# Side-chain replacements in a minibinder against a SiaC family protein

A threonine at the start of a helix marks one side of a largely acidic site on the target, a SiaC family regulatory phosphoprotein domain-containing protein from Cytophagales. An 85-residue minibinder meets this site with two helices.

Target sequence: MEDLTIAGSRDIYFSPSVNLKAATGVCSISGESYLEEPYEFYKKIATWFTDYIKQGGKSIVLDLKLSYFNTSSSRAILETLRVLKDIHHSGNEVIINWYYPNPDDDEILMEGEDFQEECGIPINMIEYELQDSES

Starting design: QLAAKIAHDERRLAKLKKIMAEIKAEMALQLANPGDPADNARFLKFLQDRYDRLQAMYKLTKARLKERKKQRKRRGGKKGRKRKR

The predicted pose of the binder on its target:
């Protein structure tokens, strides 16, 4: 099983950085999501998760740190989260961490809460301060 | 201080208004799109619920902005509350 690594870009469209680690199941998606083809982008990620489990993976930790995403990405993100819910309900450990900037920009927090409610899987809401060194 | 908070609230209201408009546009596209009707209806409900929560946030932020503008004009004596007589 190979890792899935996608370097983020900010050309005409904004694609987030993706790091899915097969050795540990520790995964991340970060940056901005403004994609021409969001379904195809997130389908690769969802497929990696199902393949990881099929090849003996037992635990997934997904860090989601999206500073921006457009409404068309929301449907693709929901579908990816539903795949993770199905993996969890099949007896695997799934931990989802949603990172949102500082309390004064709480629409990102609200959007994570909306995803949790719609998908029916617990999502940890983790505050971070802007100007974090992760830039 | 106060001026920075007013500017922040103004930017926030503009951002929320833009997101709400994007949601409305996406809902219109979903009503016209073929596909599984149950999945489409579920996503339309998700968008409507998100719109309603953003609208609530918009109203709260607008009220906060109004109060902060009153603080900036504290001796103005204009229409804060109804004046009696």
């Amino acid at each position: 099983m190979e890792d899935l690594t996608i370097a983020g870009s900010r050309d005409i469209y904004f694609s987030p950085s993706v790091n899915l680690k097969a050795a540990t199941g520790v995964c991340s998606i970060s940056g901005e999501s403004y994609l021409e083809e969001p379904y195809e982008f997130y389908k690769k990620i969802a497929t990696w998760f199902t393949d990881y489990i099929k090849q003996g993976g037992k635990s997934i930790v997904l860090d989601l740190k999206l500073s921006y995403f457009n409404t068309s990405s929301s449907r693709a993100i929901l579908e990816t989260l539903r795949v993770l819910k199905d993996i969890h309900h099949s007896g695997n450990e799934v931990i989802i961490n949603w990172y949102y900037p500082n309390p004064d920009d709480d629409e990102i927090l609200m959007e994570g809460e909306d995803f949790q409610e719609e998908c029916g899987i617990p999502i940890n809401m983790i505050e971070y301060e802007l100007q974090d060194s992760e830039s | 201080q106060l001026a920075a908070k007013i500017a922040h609230d103004e930017r926030r209201l503009a951002k929320l208004k833009k997101i709400m408009a994007e949601i409305k546009a996406e809902m219109a596209l979903q009503l016209a799109n073929p596909g599984d009707p149950a999945d489409n209806a579920r996503f339309l409900k998700f968008l409507q619920d998100r719109y309603d929560r953003l609208q609530a946030m918009y109203k709260l932020t607008k009220a906060r902005l109004k109060e902060r503008k009153k603080q900036r004009k504290r001796r103005g004596g204009k229409k804060g509350r109804k004046r009696k007589r």

All structures and binding effects described here are computed predictions, with no measurement behind them. Each trial alters the running best and is compared with it.

## E22D/Y51H

The first trial, E22D/Y51H, is predicted to improve binding and becomes the running best. On the binder's first helix, Glu22 only grazes target Tyr68 and Thr71, whereas the shorter Asp22 hydrogen-bonds to the side chain and backbone of Thr71. Position 51, on the second helix, has no lasting target contact with either residue. Binder Arg50 also gains a hydrogen bond to the target's Glu111 backbone. Asp22 is the likelier contributor, though this trial cannot separate the replacements.

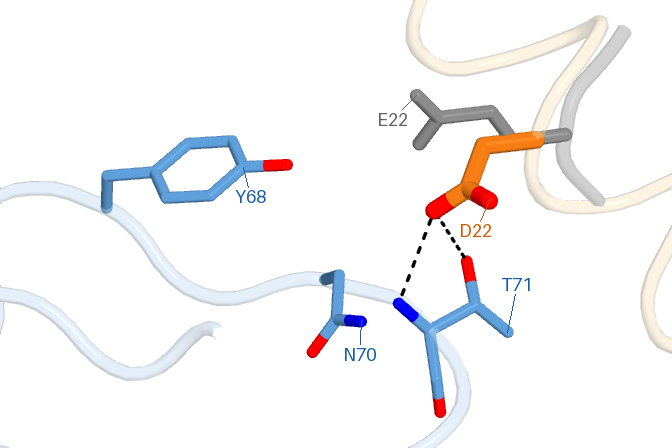
E22D beside target Tyr68, Asn70 and Thr71, with the old side chain gray, the new one orange and target residues blue. Each close-up shows one of several predicted models, with close polar atoms joined by dashes; the description keeps to bonds found in a majority of the models.

## R50K

For R50K the predicted effect is negative, and arginine stays. From the second helix, Arg50 hydrogen-bonds to target Ser74 and the Glu111 backbone and forms a salt bridge with Asp114. Lysine packs and pairs with Glu111 but loses those links. Charge alone seems insufficient: arginine's broad guanidinium group can serve several partners at once.

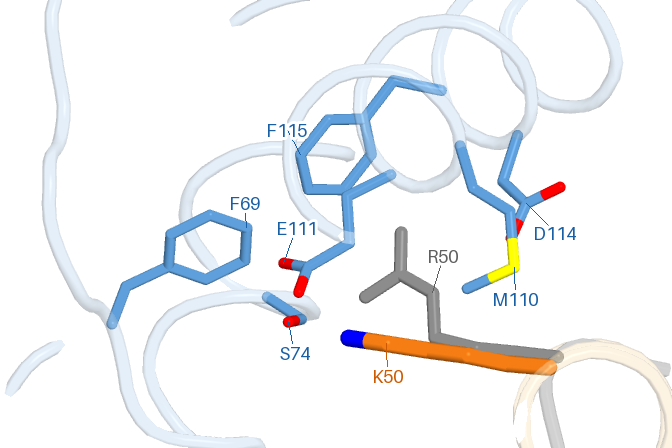
R50K with target Ser74, Glu111 and Asp114.

## L47Y

L47Y is predicted to impair binding and is set aside. Leu47, on the second helix, packs against target Thr71; tyrosine does too, adding a hydrogen bond to its backbone. Despite further gains nearby, binder Asn40 and Arg42 lose their hydrogen bonds to target Arg75 and the Glu118 backbone. The larger ring may shift the neighboring contacts unfavorably.

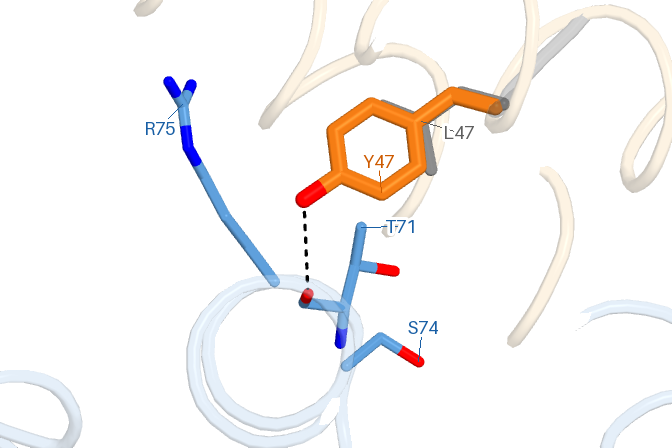
L47Y with target Thr71, Ser74 and Arg75.

## F43L

F43L has a strongly negative predicted effect and is discarded. The second helix's Phe43 lies against target Arg75 and Leu78, and with leucine no reliable complex emerges. Leucine is also hydrophobic, so the size and flat face of the ring probably matter.

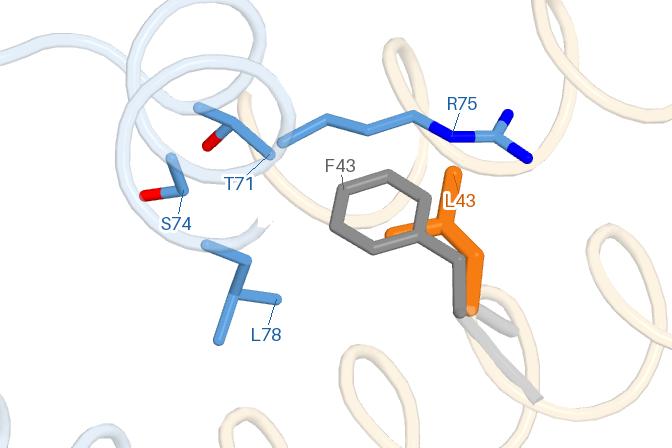
F43L laid onto the earlier design's pose, near target Thr71, Arg75 and Leu78.

## R12L/Q30I

The predicted effect of R12L/Q30I is positive, and both first-helix replacements are kept. Leu12 still packs against target Asp105 but gives up arginine's hydrogen bond to that backbone and its salt bridge with Glu107. Ile30 merely brushes target Arg75, to which glutamine was hydrogen-bonded. Elsewhere, binder Lys15 gains a hydrogen bond to the Ser67 backbone, and binder Asp39 pairs with Arg75 while nearing the like-charged Glu79. These indirect gains may offset the losses, but neither replacement can be credited alone.

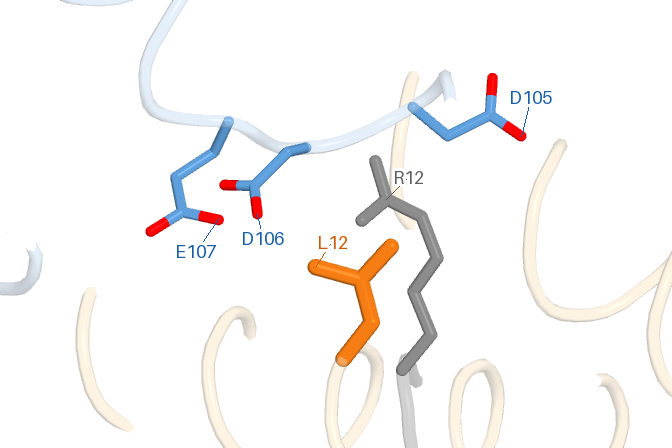
R12L with target Asp105, Asp106 and Glu107.

## H8K/F43E

H8K/F43E is predicted to impair binding severely and is dropped. Beforehand, His8 on the first helix touches target Pro103, and Phe43 covers Arg75 and Leu78; afterward, the binder has no dependable placement. A carboxylate against Leu78 is a plausible cause, consistent with F43L, although Lys8 may contribute.

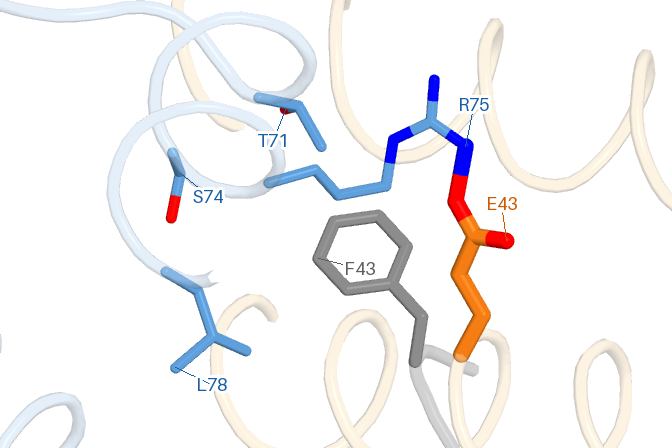
F43E with target Thr71, Arg75 and Leu78.

## D22T/R53Y

With D22T/R53Y the predicted effect is sharply negative, and the running best stands. The pair alters the binder's hydrogen-bonding partner for target Thr71 and removes Arg53, which packs on Met110 from the second helix and forms a salt bridge with Asp114. No convincing complex results, and either change could be responsible.

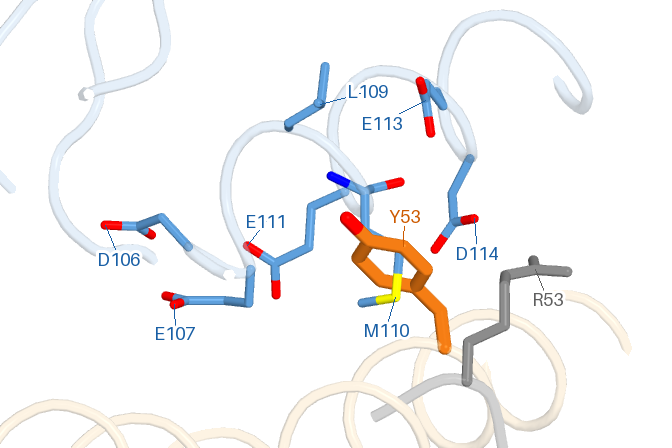
R53Y laid onto the earlier design's pose, near target Met110, Glu111 and Asp114.

## R50T

R50T is predicted to impair binding greatly and is not retained. Arg50 by now packs against target Phe115 as well as Glu111, alongside its polar links. Short, neutral threonine presumably cannot span this gap or pair with Asp114, and the model finds no secure binding mode.

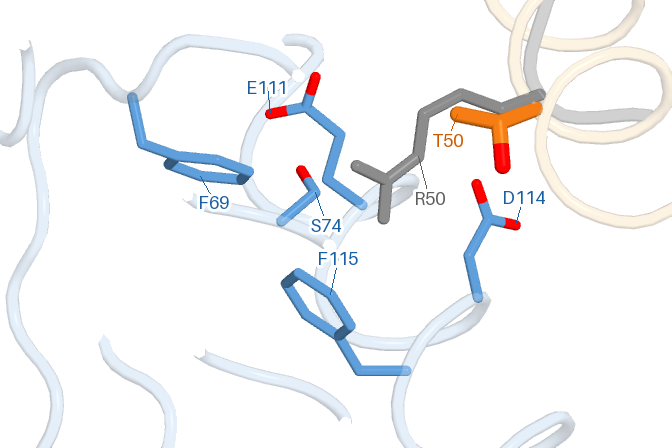
R50T laid onto the earlier design's pose, near target Ser74, Glu111, Asp114 and Phe115.

## F43E/R50H

The predicted effect of F43E/R50H is heavily negative, so neither is adopted. The complex becomes too uncertain to assign contacts. Glutamate removes the ring over target Leu78, while histidine, shorter than arginine and mostly uncharged, seems ill suited to bridging Ser74 and Asp114. Their separate costs are unknown.

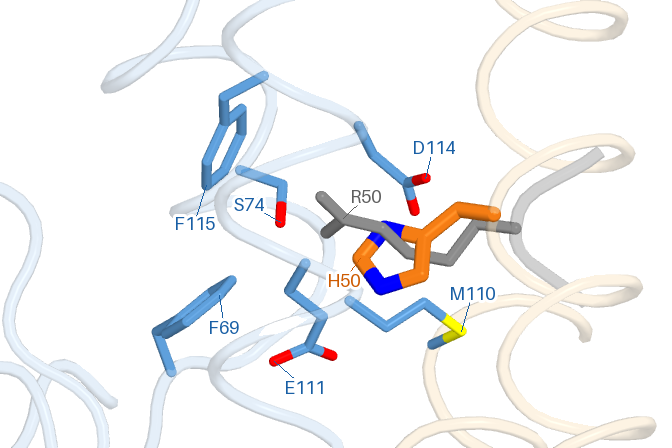
R50H laid onto the earlier design's pose, near target Ser74, Glu111 and Asp114.

## D22E

D22E is predicted to impair binding, and aspartate remains. Glutamate hydrogen-bonds to target Tyr68 in place of Thr71, and binder Lys15 loses its bond to the Ser67 backbone. Because the charge is unchanged, this isolated reversal suggests that aspartate's shorter length is what fits Thr71.

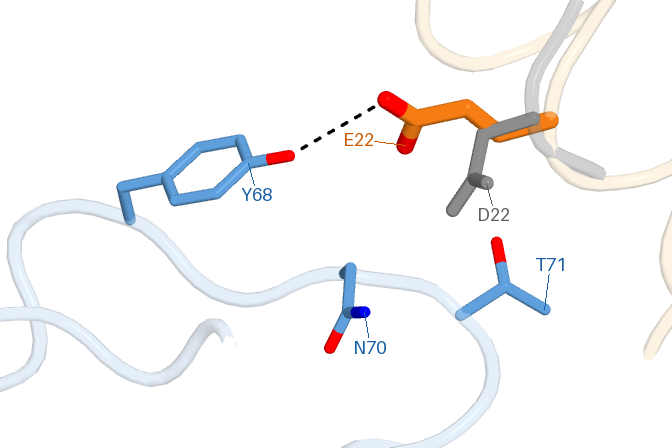
D22E with target Tyr68, Asn70 and Thr71.

## E26Y

E26Y has a positive predicted effect and joins the running best. Glu26, on the first helix, packs against target Thr71 and Ser72; tyrosine keeps these contacts and extends to Arg75. Binder Phe43 also comes to touch Thr71, and His8 to touch Asp105. An aromatic ring stacks well against arginine, and the wider packing probably explains the gain.

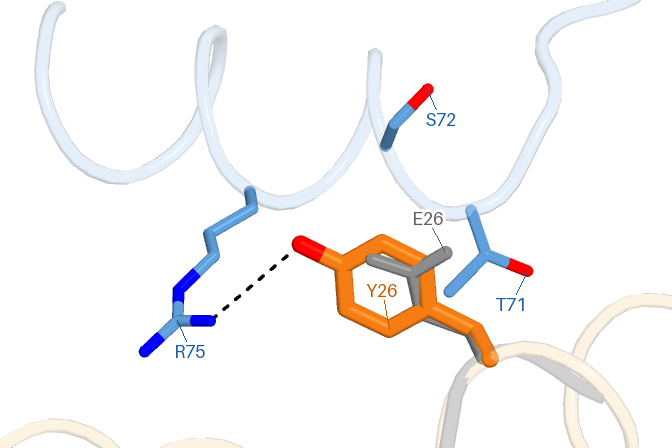
E26Y with target Thr71, Ser72 and Arg75.

## H8R

H8R is predicted to improve binding and is carried forward. Arginine preserves histidine's packing against target Asp105 and adds salt bridges with Asp105 and Asp132. A long, reliably positive side chain appears to suit this acidic end of the site.

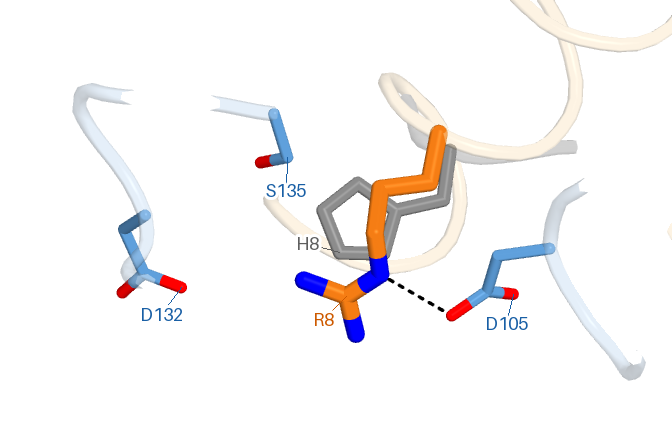
H8R with target Asp105, Asp132 and Ser135.

## A7R/R50T

For A7R/R50T the predicted effect is markedly negative, and the pair is rejected. Ala7, on the first helix, has no persistent target contact, while Arg50 links target Ser74, Glu111 and Asp114. The variant yields no trustworthy complex, as with R50T alone, so Arg7 evidently offers no rescue.

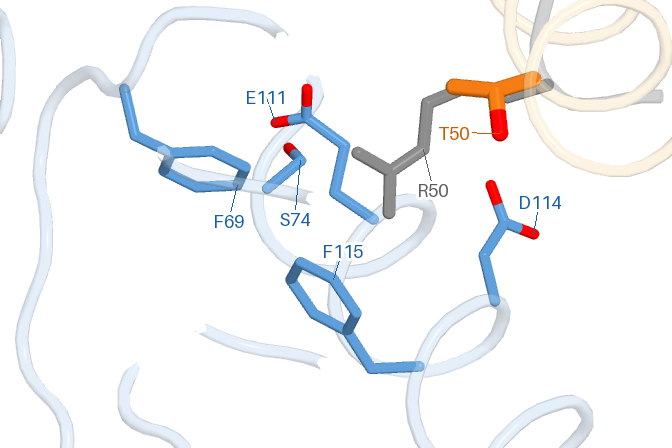
R50T laid onto the earlier design's pose, near target Ser74, Glu111 and Asp114.

## L12A

L12A leaves predicted binding about the same, and leucine is retained. Leu12 packs against target Asp105 and Asp106, whereas alanine scarcely reaches Asp105. Binder Met57 picks up contact with Asp106, and Arg50 with Phe115. Leucine's packing on this acidic loop seems dispensable.

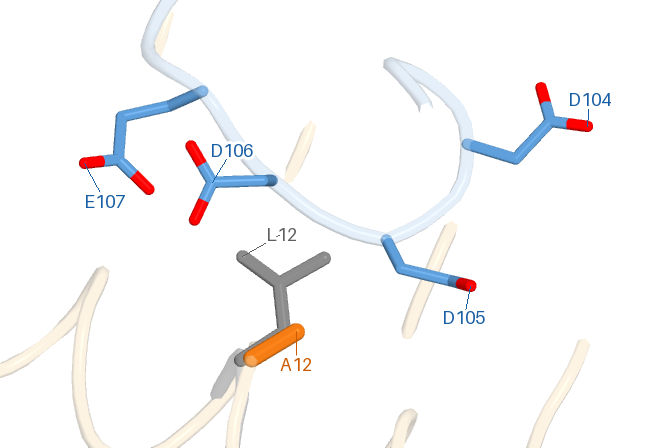
L12A with target Asp105, Asp106 and Glu107.

## R42K

The predicted effect of R42K is roughly neutral, and the running best is unchanged. Arg42, on the second helix, packs against the like-charged target Arg82 and engages Glu118 through a salt bridge and a backbone hydrogen bond. Lysine keeps only the proximity to Arg82, and binder Lys18 loses contact with Tyr68. The contacts do not explain why these losses cost so little.

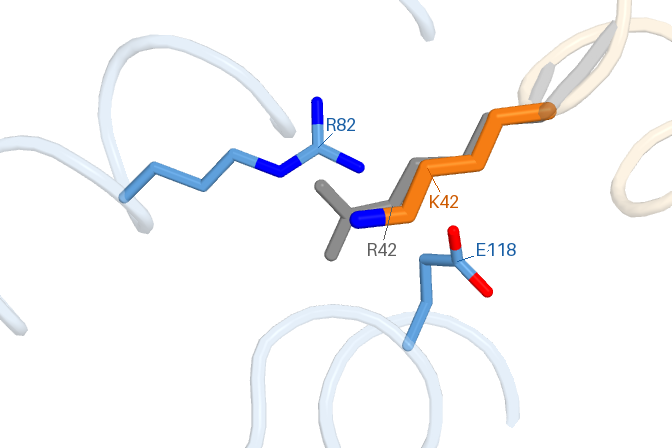
R42K with target Arg82 and Glu118.

## R50P

R50P is predicted to impair binding drastically and is not taken up. No credible complex is obtained. Proline cannot reproduce arginine's bonds to target Ser74, Glu111 and Asp114, and, lacking a backbone amide hydrogen, it may also distort the binder's second helix.

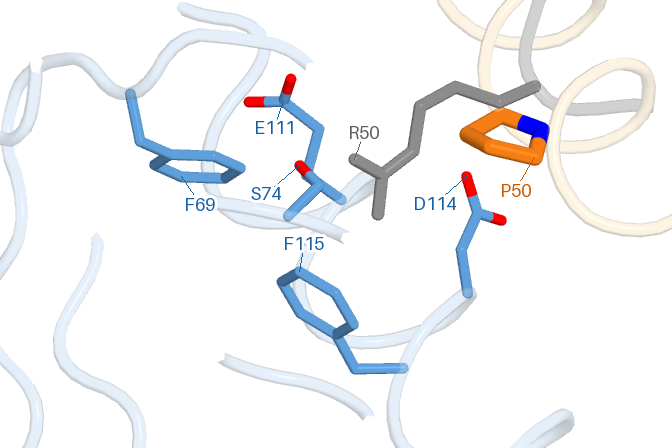
R50P laid onto the earlier design's pose, near target Ser74, Glu111 and Asp114.

## Y26Q/R53G

Y26Q/R53G has a large negative predicted effect and is left behind. Tyr26 packs on target Thr71, Ser72 and Arg75, here also hydrogen-bonding to Arg75, while Arg53 engages Met110 and Asp114. With the ring gone and a helix-weakening glycine introduced, the binder's position is unresolved, and the loss cannot be assigned to either replacement.

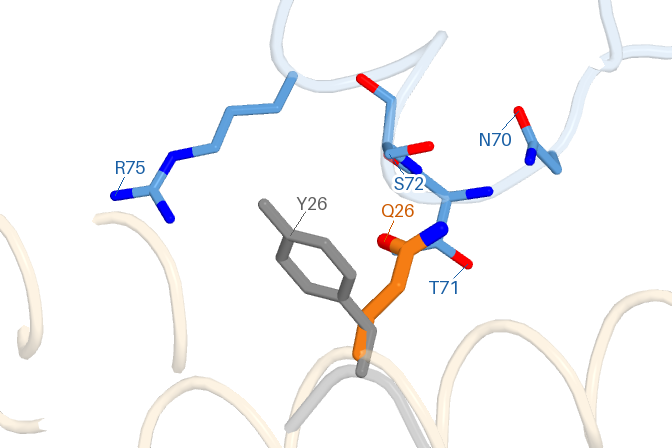
Y26Q laid onto the earlier design's pose, near target Thr71, Ser72 and Arg75.

## The final design

The overall best carries H8R/R12L/E22D/E26Y/Q30I/Y51H. It is predicted to bind far better than the starting design, and its interface is modelled with confidence.

Final sequence: QLAAKIARDERLLAKLKKIMADIKAYMALILANPGDPADNARFLKFLQDRHDRLQAMYKLTKARLKERKKQRKRRGGKKGRKRKR

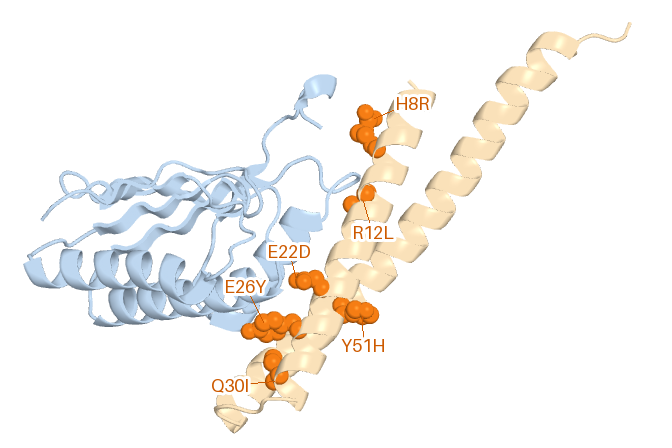
The final complex, with the target pale blue, the binder pale orange and the side chains that differ from the start as orange spheres.

## What the target wants from a binder

The predictions favor an interface carried by binder Arg50 and Phe43. Position 50 calls for arginine's reach and hydrogen bonding toward target Ser74, Glu111 and Asp114, and position 43 for an aromatic ring against Arg75 and Leu78. Arg53, beside target Met110 and Asp114, is prudent to keep, although it is never replaced alone.

Along the first helix, the predictions favor a short carboxylate at 22 for target Thr71, tyrosine at 26 across Thr71, Ser72 and Arg75, and arginine at 8 for Asp105 and Asp132. Position 12 tolerates alanine and, on the second helix, position 42 tolerates lysine.

The predictions argue against substituting Arg50, even with lysine, removing the ring at 43, lengthening Asp22 or enlarging Leu47 to tyrosine. At this site, a side chain's length and shape appear to count as much as its charge.